The target was the archaeal UPF0147 protein ENO35_04000: MSKAEEELRAVIEVFDDLIGDQSIPRNLRKVITETKEKLMSKKDSLDLRIASAIFALEDLVNDPSLPIHARSSIFTIIGKLESISSSLS

The starting binder was a nanobody, numbered here straight along its chain: QVQLVETGGGLVQPGGSLKLSCAASGSTSSLGFWGWYRQAPGKQRELVATMFLGRSRISEDSVKGRFTISRDNAKNTVYLQMNSLKPEDTAVYYCNALDRASPEVDYWGQGTQVTVSS

Predicted complex (target, then binder):
Amino acid sequence: MSKAEEELRAVIEVFDDLIGDQSIPRNLRKVITETKEKLMSKKDSLDLRIASAIFALEDLVNDPSLPIHARSSIFTIIGKLESISSSLS
Amino acid sequence: QVQLVETGGGLVQPGGSLKLSCAASGSTSSLGFWGWYRQAPGKQRELVATMFLGRSRISEDSVKGRFTISRDNAKNTVYLQMNSLKPEDTAVYYCNALDRASPEVDYWGQGTQVTVSS
């Protein structure tokens, strides 16, 4: 399995953990779900999907109702997405 | 709101060159992703080049070494320099941008036709 495939799989796992986390308000879990769905959609290029996901997650971490542990997980996703983006060259 | 306008397309012979421009206007200060796409008749739109996180990338193998993406921040304009053009490069070329402040909305220009024909 390529490093990029491993990193993408790891990103999806963290998304799934967050979506199942009942301590996160429902409206924020919906945003997380929508971001995951866009990232996994084959409709656009991976470059665009990663950029869109990073920007959506950056917007999400600024929401004051987001629990601290969820914020930490979201930063982990952003870091992994940035790594995947840089490996596409 | 952001508006993108592509220019610089046209008819060119094989081996020729064109430089496409994508000018952004409106609330452009937080644009954080730029892309060039192309769509040939009857084909799906495909990514050609991107500029993201301070990096440029040529994504389509068939154009590596022939195409270059660059940006002029003072004019909010992104360019696609296309050299050694081939008939298979014939397509409508679209500029795309993503606003960091409104990530649910991506912006697209109306496209510019590039035709490579002998």
């Amino acid at each position: 399995m390529s490093k990029a495939e491993e990193e993408l799989r790891a990103v999806i796992e963290v998304f799934d953990d967050l979506i199942g986390d009942q301590s996160i308000p429902r409206n924020l879990r919906k945003v997380i779900t929508e971001t995951k769905e866009k990232l996994m959609s084959k409709k656009d290029s991976l470059d665009l999907r990663i950029a869109s996901a990073i920007f959506a997650l950056e917007d999400l971490v600024n929401d004051p109702s987001l629990p601290i542990h969820a914020r930490s997980s979201i930063f982990t996703i952003i870091g992994k997405l940035e790594s995947i983006s840089s490996s596409l060259s | 709101q952001v508006q993108l306008v592509e220019t610089g397309g046209g008819l060119v012979q094989p081996g020729g060159s064109l430089k496409l421009s994508c000018a952004a206007s409106g609330s452009t200060s937080s644009l954080g992703f730029w892309g060039w796409y192309r769509q040939a008749p009857g084909k799906q739109r495909e990514l050609v080049a991107t500029m993201f996180l301070g990096r440029s990338r040529i994504s389509e193998d068939s154009v590596k070494g022939r195409f270059t993406i660059s940006r002029d921040n003072a004019k909010n304009t992104v360019y696609l320099q296309m050299n050694s053009l081939k008939p298979e490069d014939t397509a409508v070329y679209y500029c795309n941008a993503l606003d960091r402040a409104s990530p649910e909305v991506d912006y697209w220009g109306q496209g510019t036709q590039v035709t490579v024909s002998s």

The site was mostly helical. It covered a stretch of the target from Asp47 to Asp59, along with Glu82, Ser85 and Ser86, and was bordered by the loop residues Ser45, Leu88 and Ser89. The nanobody met it with all three CDRs and with framework residues Tyr37 and Leu47. All structures and binding outcomes described here were computed, not measured.

The first candidate, T50L in CDR2, was strongly disfavored by the calculation. The binder's Thr50 had lain against target Asp47 and hydrogen-bonded to it, whereas the leucine version could not be docked with confidence. Leucine has no hydroxyl, so it probably left that carboxylate short of a partner while crowding it with hydrocarbon. The starting sequence remained the best design so far.

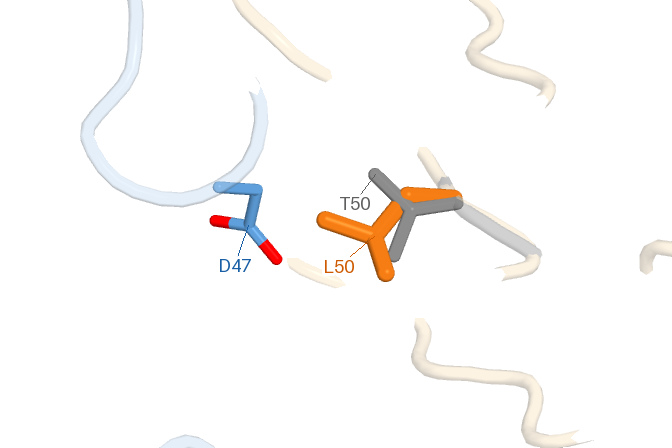
T50L overlaid on the earlier pose near target Asp47, with the old side chain gray, the new one orange and target residues blue. Throughout, dashed lines are the polar contacts of just the one model drawn; the description keeps to bonds found in a majority of the models.

F33N, in CDR1, also fell far behind. The binder's Phe33 had rested on target Asp47, Leu48 and Ala51, and with asparagine no reliable pose emerged. A small polar amide presumably could not cover that partly nonpolar patch as a ring had.

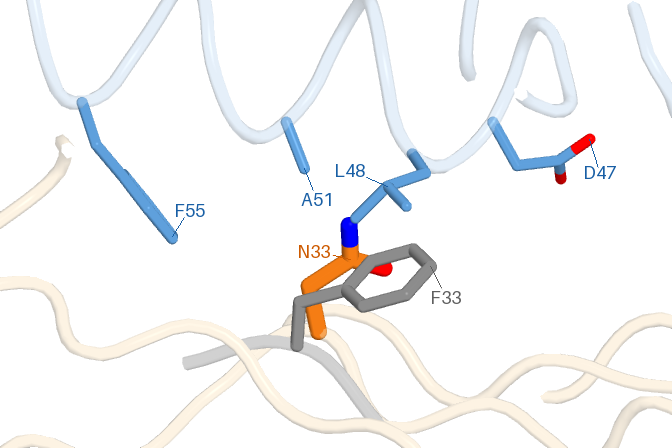
F33N on the earlier pose, with target Asp47, Leu48, Ala51 and Phe55.

Next came L53F in CDR2, which the calculation heavily disfavored. The binder's Leu53 had leaned on target Glu82, and the phenylalanine left the binding geometry uncertain. Both side chains are hydrophobic, so the difficulty may have been the ring's greater size and flat shape.

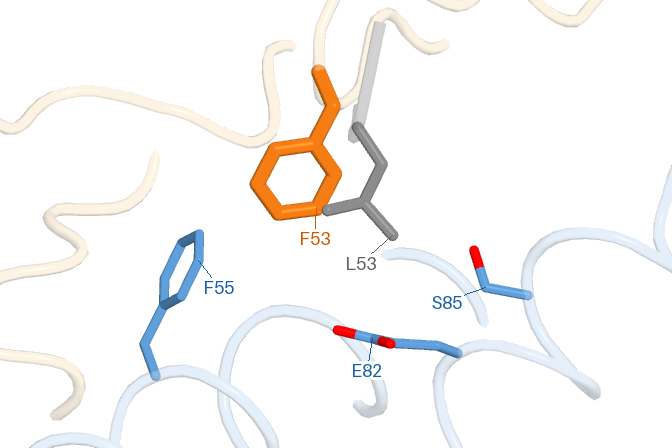
L53F on the earlier pose, with target Phe55, Glu82 and Ser85.

Combining G32R, L53F and R55L gave another steep decline. In the binder, Gly32 had grazed target Phe55, Leu53 had met Glu82, and Arg55 had lain along Ser86. No convincing complex formed. Since L53F had been damaging alone, this candidate said little about its two companions.

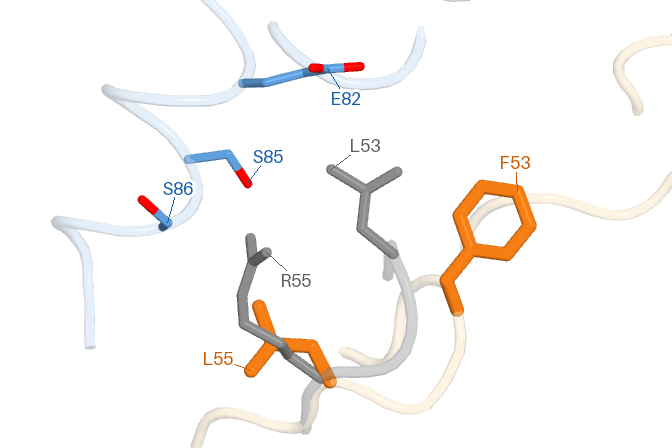
R55L and L53F on the earlier pose, with target Glu82, Ser85 and Ser86.

The calculation came down hard against D106E in CDR3. The binder's Asp106 had only brushed target Leu48, and glutamate keeps the charge while adding one methylene, yet the pose became unreliable. That faint contact did not explain so large an effect.

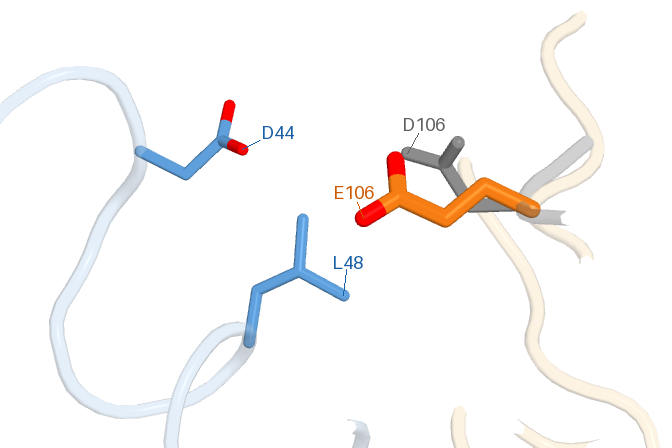
D106E on the earlier pose, with target Asp44 and Leu48.

A candidate carrying L53H, R55H and R100D was strongly disfavored and had no dependable pose. The two CDR2 swaps replaced side chains that had touched target Glu82 and Ser86. In CDR3, Arg100 had lain on target Phe55 and formed a salt bridge with Glu58. An aspartate there could have turned attraction into repulsion, though its share of the loss could not be isolated.

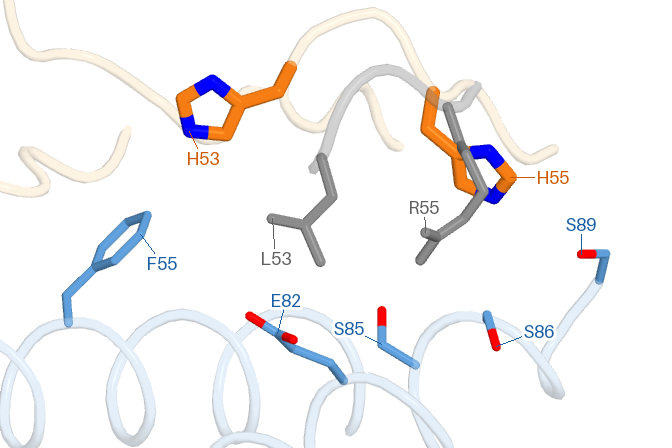
R55H and L53H on the earlier pose, with target Phe55, Glu82, Ser85, Ser86 and Ser89.

F33Y was favored by the calculation. Like the phenylalanine before it, the binder's Tyr33 covered target Asp47, Leu48 and Ala51, but it also reached Phe55. Tyrosine keeps the ring that asparagine had lacked and extends it with a hydroxyl. No hydrogen bond was seen for that group, so the gain may have come from fuller packing. This became the best design so far, and later candidates were built on it.

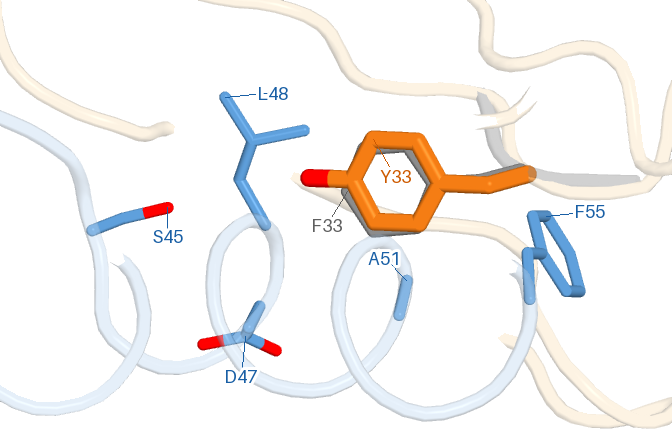
F33Y with target Ser45, Asp47, Leu48, Ala51 and Phe55.

Together, Y33H, N96F and R100V fared far worse, and their placement on the target was unresolved. Histidine offered a smaller, more polar ring than the binder's Tyr33, and valine could not keep Arg100's salt bridge to target Glu58. Phenylalanine added bulk where Asn96 had only skimmed target Leu48. Any of the three could have contributed.

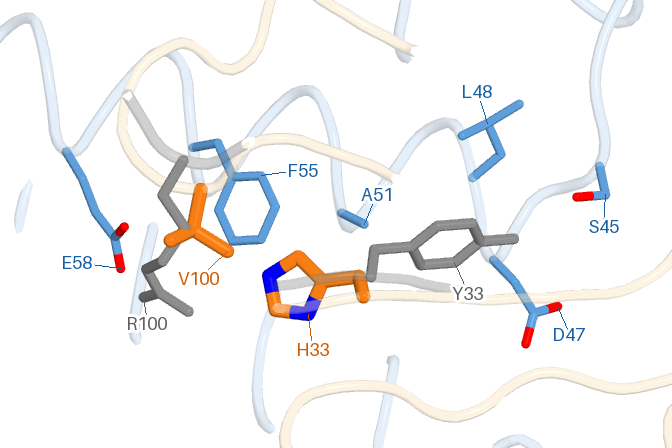
Y33H and R100V on the earlier pose, with target Ser45, Asp47, Leu48, Ala51, Phe55 and Glu58.

The CDR2 swaps F52P, R55E and R57E were sharply disfavored as a group. The binder's Phe52 had nestled among target Ala51, Ile54, Phe55 and Ser85, and Arg55 had touched Ser86. Arg57 had made a salt bridge with target Asp47, hydrogen-bonded to the Leu88 backbone and packed against Leu88 and Ser89. No credible pose survived. Losing the ring, constraining the backbone with proline and bringing negative charge toward Asp47 were all plausible causes.

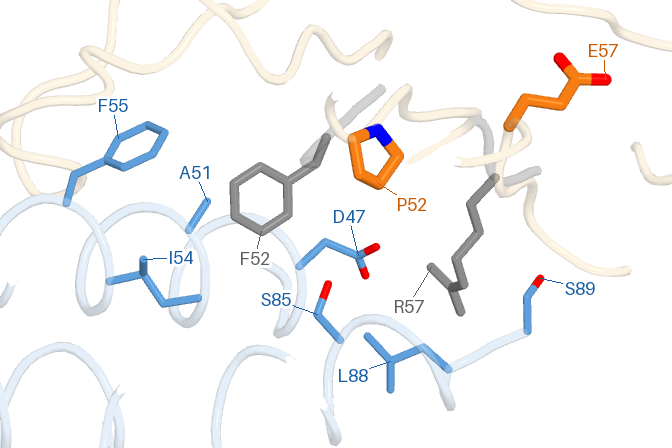
F52P and R57E on the earlier pose, with target Asp47, Ala51, Ile54, Phe55, Ser85, Leu88 and Ser89.

Y33F with L98Y and R100N also lost a great deal of ground, yielding no trustworthy complex. Phenylalanine at binder position 33 had supported a pose in the starting design, so suspicion fell mainly on the CDR3 swaps. Leu98 had fitted against target Leu48, Ala51, Ser52 and Phe55, where tyrosine might have been too large. Asparagine lacked the reach and charge that Arg100 had offered target Glu58.

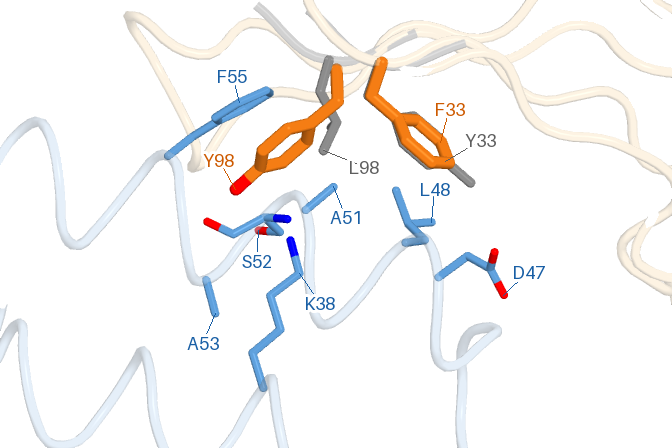
L98Y and Y33F on the earlier pose, with target residues including Leu48, Ala51, Ser52 and Phe55.

On its own, P103V was strongly disfavored. The binder's Pro103 had sat on target Phe55 and Ala56, but the valine candidate's pose was doubtful. The two residues are similar in size and both nonpolar, which suggested that proline's ring mattered, perhaps by holding CDR3 in a shape that fitted the helix.

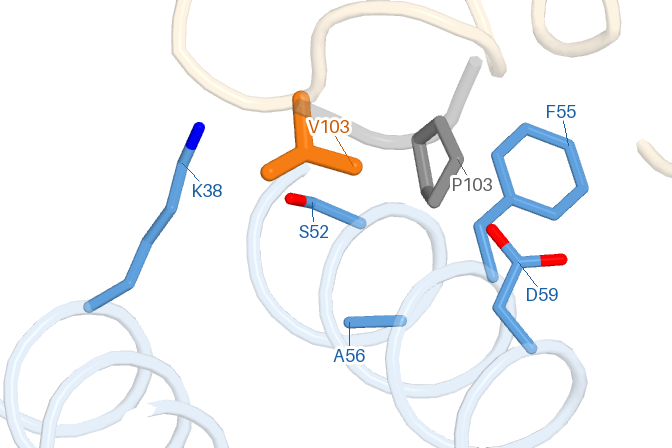
P103V with target Lys38, Ser52, Phe55, Ala56 and Asp59.

The calculation judged G32K, Y33S and N96M much poorer together and found no firm docking arrangement. The binder's Gly32 and Asn96 had made only glancing contact with target Phe55 and Leu48, respectively. Serine removed the broad ring at binder position 33, so the result agreed with F33N, although the longer lysine and methionine might also have interfered.

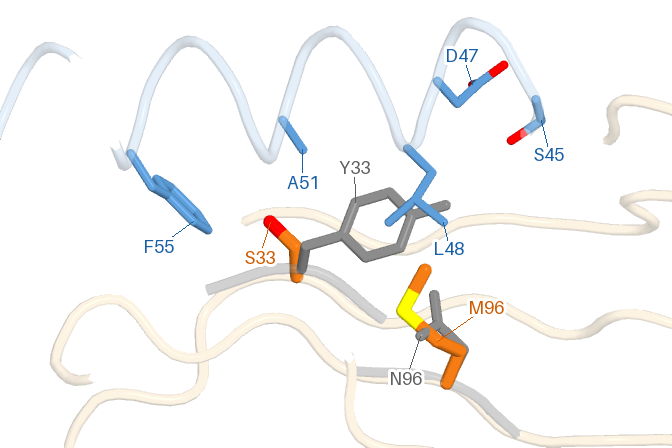
Y33S and N96M on the earlier pose, with target Ser45, Asp47, Leu48, Ala51 and Phe55.

F52A brought a large drop by itself. A methyl group replaced the binder ring that had bridged target Ala51, Ile54, Phe55 and Ser85, and the complex could no longer be placed reliably. This pointed to a need for substantial hydrophobic bulk there, consistent with the earlier candidate containing F52P.

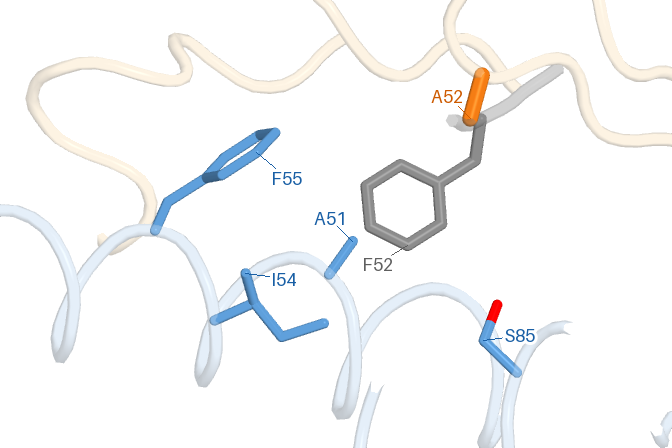
F52A on the earlier pose, with target Ala51, Ile54, Phe55 and Ser85.

The trio G32L, R55M and D106P was heavily disfavored, with no well-defined pose. Methionine removed the binder's positive charge beside target Ser86, while the other swaps altered residues that had scarcely met target Phe55 and Leu48. Replacing a glycine and introducing a proline both restrict the backbone, so loop shape may have suffered, but no one swap could be blamed.

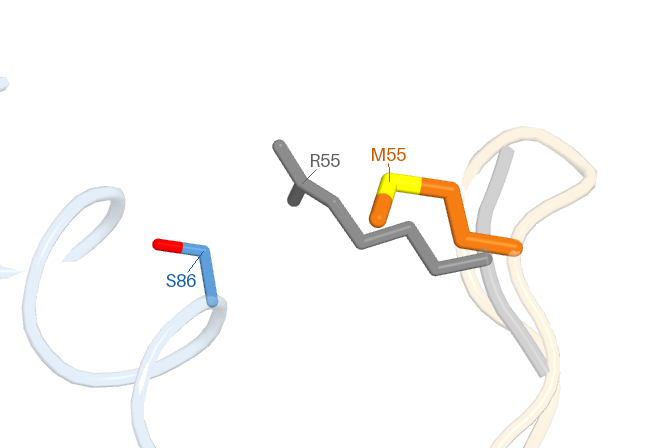
R55M on the earlier pose, with target Ser86.

With L98H, the calculation again turned strongly against the candidate. The binder's Leu98 had filled the space beside target Leu48, Ala51, Ser52 and Phe55, and histidine gave no secure pose. A flat, polar ring was probably a poor substitute for a branched aliphatic chain on this largely nonpolar surface.

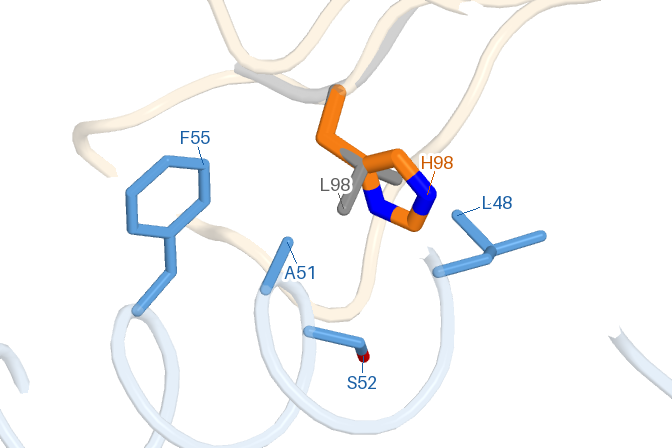
L98H on the earlier pose, with target Leu48, Ala51, Ser52 and Phe55.

S30G, A101L and E104S, made together, were favored by the calculation. None of these binder positions, one in CDR1 and two in CDR3, touched the target consistently before or after, so contacts did not account for the gain. Altered loop flexibility or one less negative charge near an acidic site might have helped, but the swaps were never tested separately. All three joined Tyr33 in the best design so far.

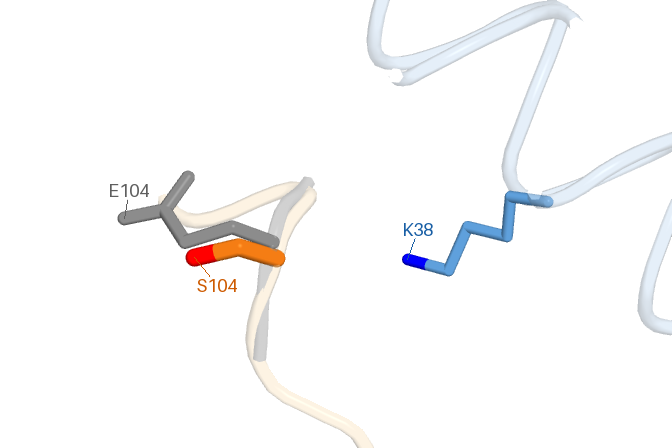
E104S with target Lys38.

Adding L98Y, D99F and S104L was strongly disfavored and left the pose in doubt. The binder's Asp99 had barely reached target Phe55, and Ser104 had no regular partner. Leu98 was the well-packed residue of the three, so its replacement by a ring was the likeliest culprit, in keeping with L98H, though this candidate could not establish that.

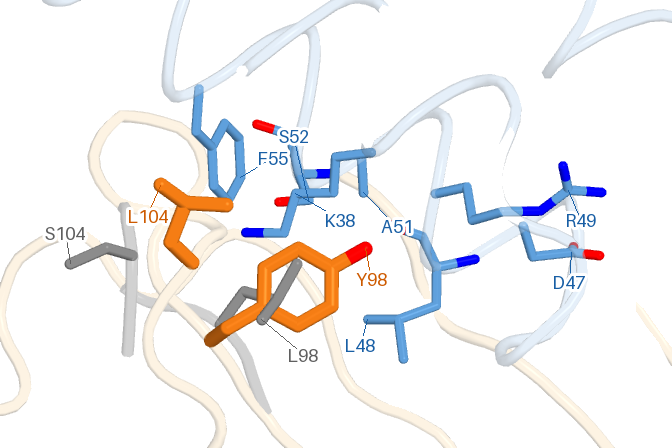
L98Y and S104L on the earlier pose, with target residues including Leu48, Ala51, Ser52 and Phe55.

The calculation was essentially indifferent to L31I in CDR1. Neither leucine nor isoleucine at this binder position made lasting contact with the target, and exchanging similar side chains away from the interface apparently mattered little. Leu31 was kept.

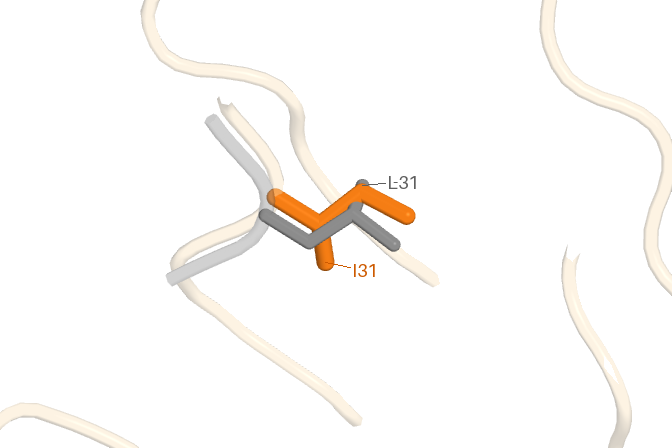
L31I, with no target residue near enough to be drawn.

D99T in CDR3 came out about even. The binder's threonine, like its aspartate, only grazed target Phe55. Elsewhere, binder Pro103 gained a backbone hydrogen bond to target Ser52, while Tyr33 lost its packing on Phe55. These shifts may have offset each other, and the swap was not carried forward.

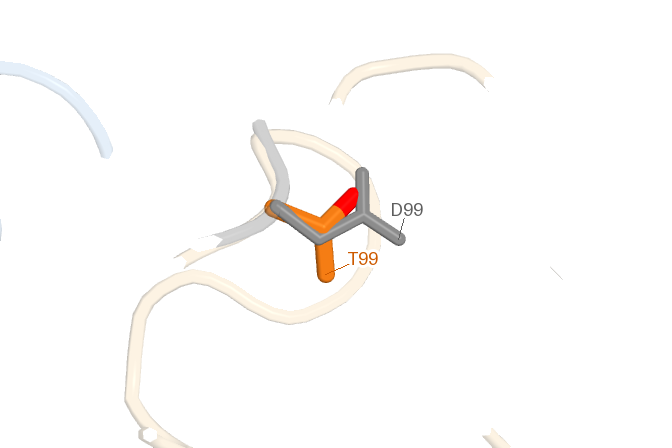
D99T, with no target residue within drawing range.

The best design overall therefore carried S30G, F33Y, A101L and E104S: QVQLVETGGGLVQPGGSLKLSCAASGSTSGLGYWGWYRQAPGKQRELVATMFLGRSRISEDSVKGRFTISRDNAKNTVYLQMNSLKPEDTAVYYCNALDRLSPSVDYWGQGTQVTVSS

The calculation favored it over the starting nanobody by a wide margin, although its predicted interface was only moderately confident.

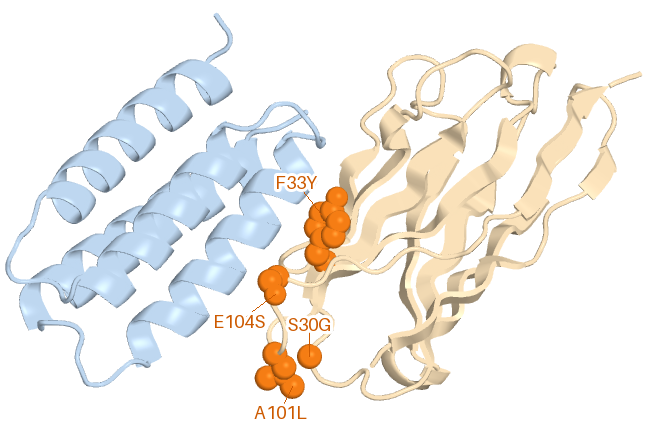
The final complex, with the target pale blue, the binder pale orange and side chains that differ from the start as orange spheres.

Taken together, the predictions favored a binder that covered the target's nonpolar patch around Leu48, Ala51, Ile54 and Phe55 with closely fitting side chains. That meant an aromatic ring at binder position 33, with tyrosine preferred, a large hydrophobic residue like phenylalanine at 52, leucine at 98 and proline at 103. Leucine was also preferred to phenylalanine at binder position 53, beside target Glu82.

Around that patch, the favored designs gave the target's acids polar partners: Thr50 and Arg57 for Asp47, and Arg100 for Glu58. The case for the arginines, including Arg55 beside target Ser86, was less direct, because they were only changed alongside other residues. Framework Tyr37 hydrogen-bonded to target Ser45, and framework Leu47 packed on Ser45 and Asp47, but neither was varied.

The predictions argued against small side chains at binder positions 33 and 52, rings at 53 and 98, a purely hydrophobic residue at 50 and, more tentatively, acids facing target Asp47 or Glu58. Light contact was no guarantee of tolerance, since even lengthening the binder's Asp106 was costly. The room for change lay mainly at binder positions 30, 31, 99, 101 and 104, which touched the target little or not at all.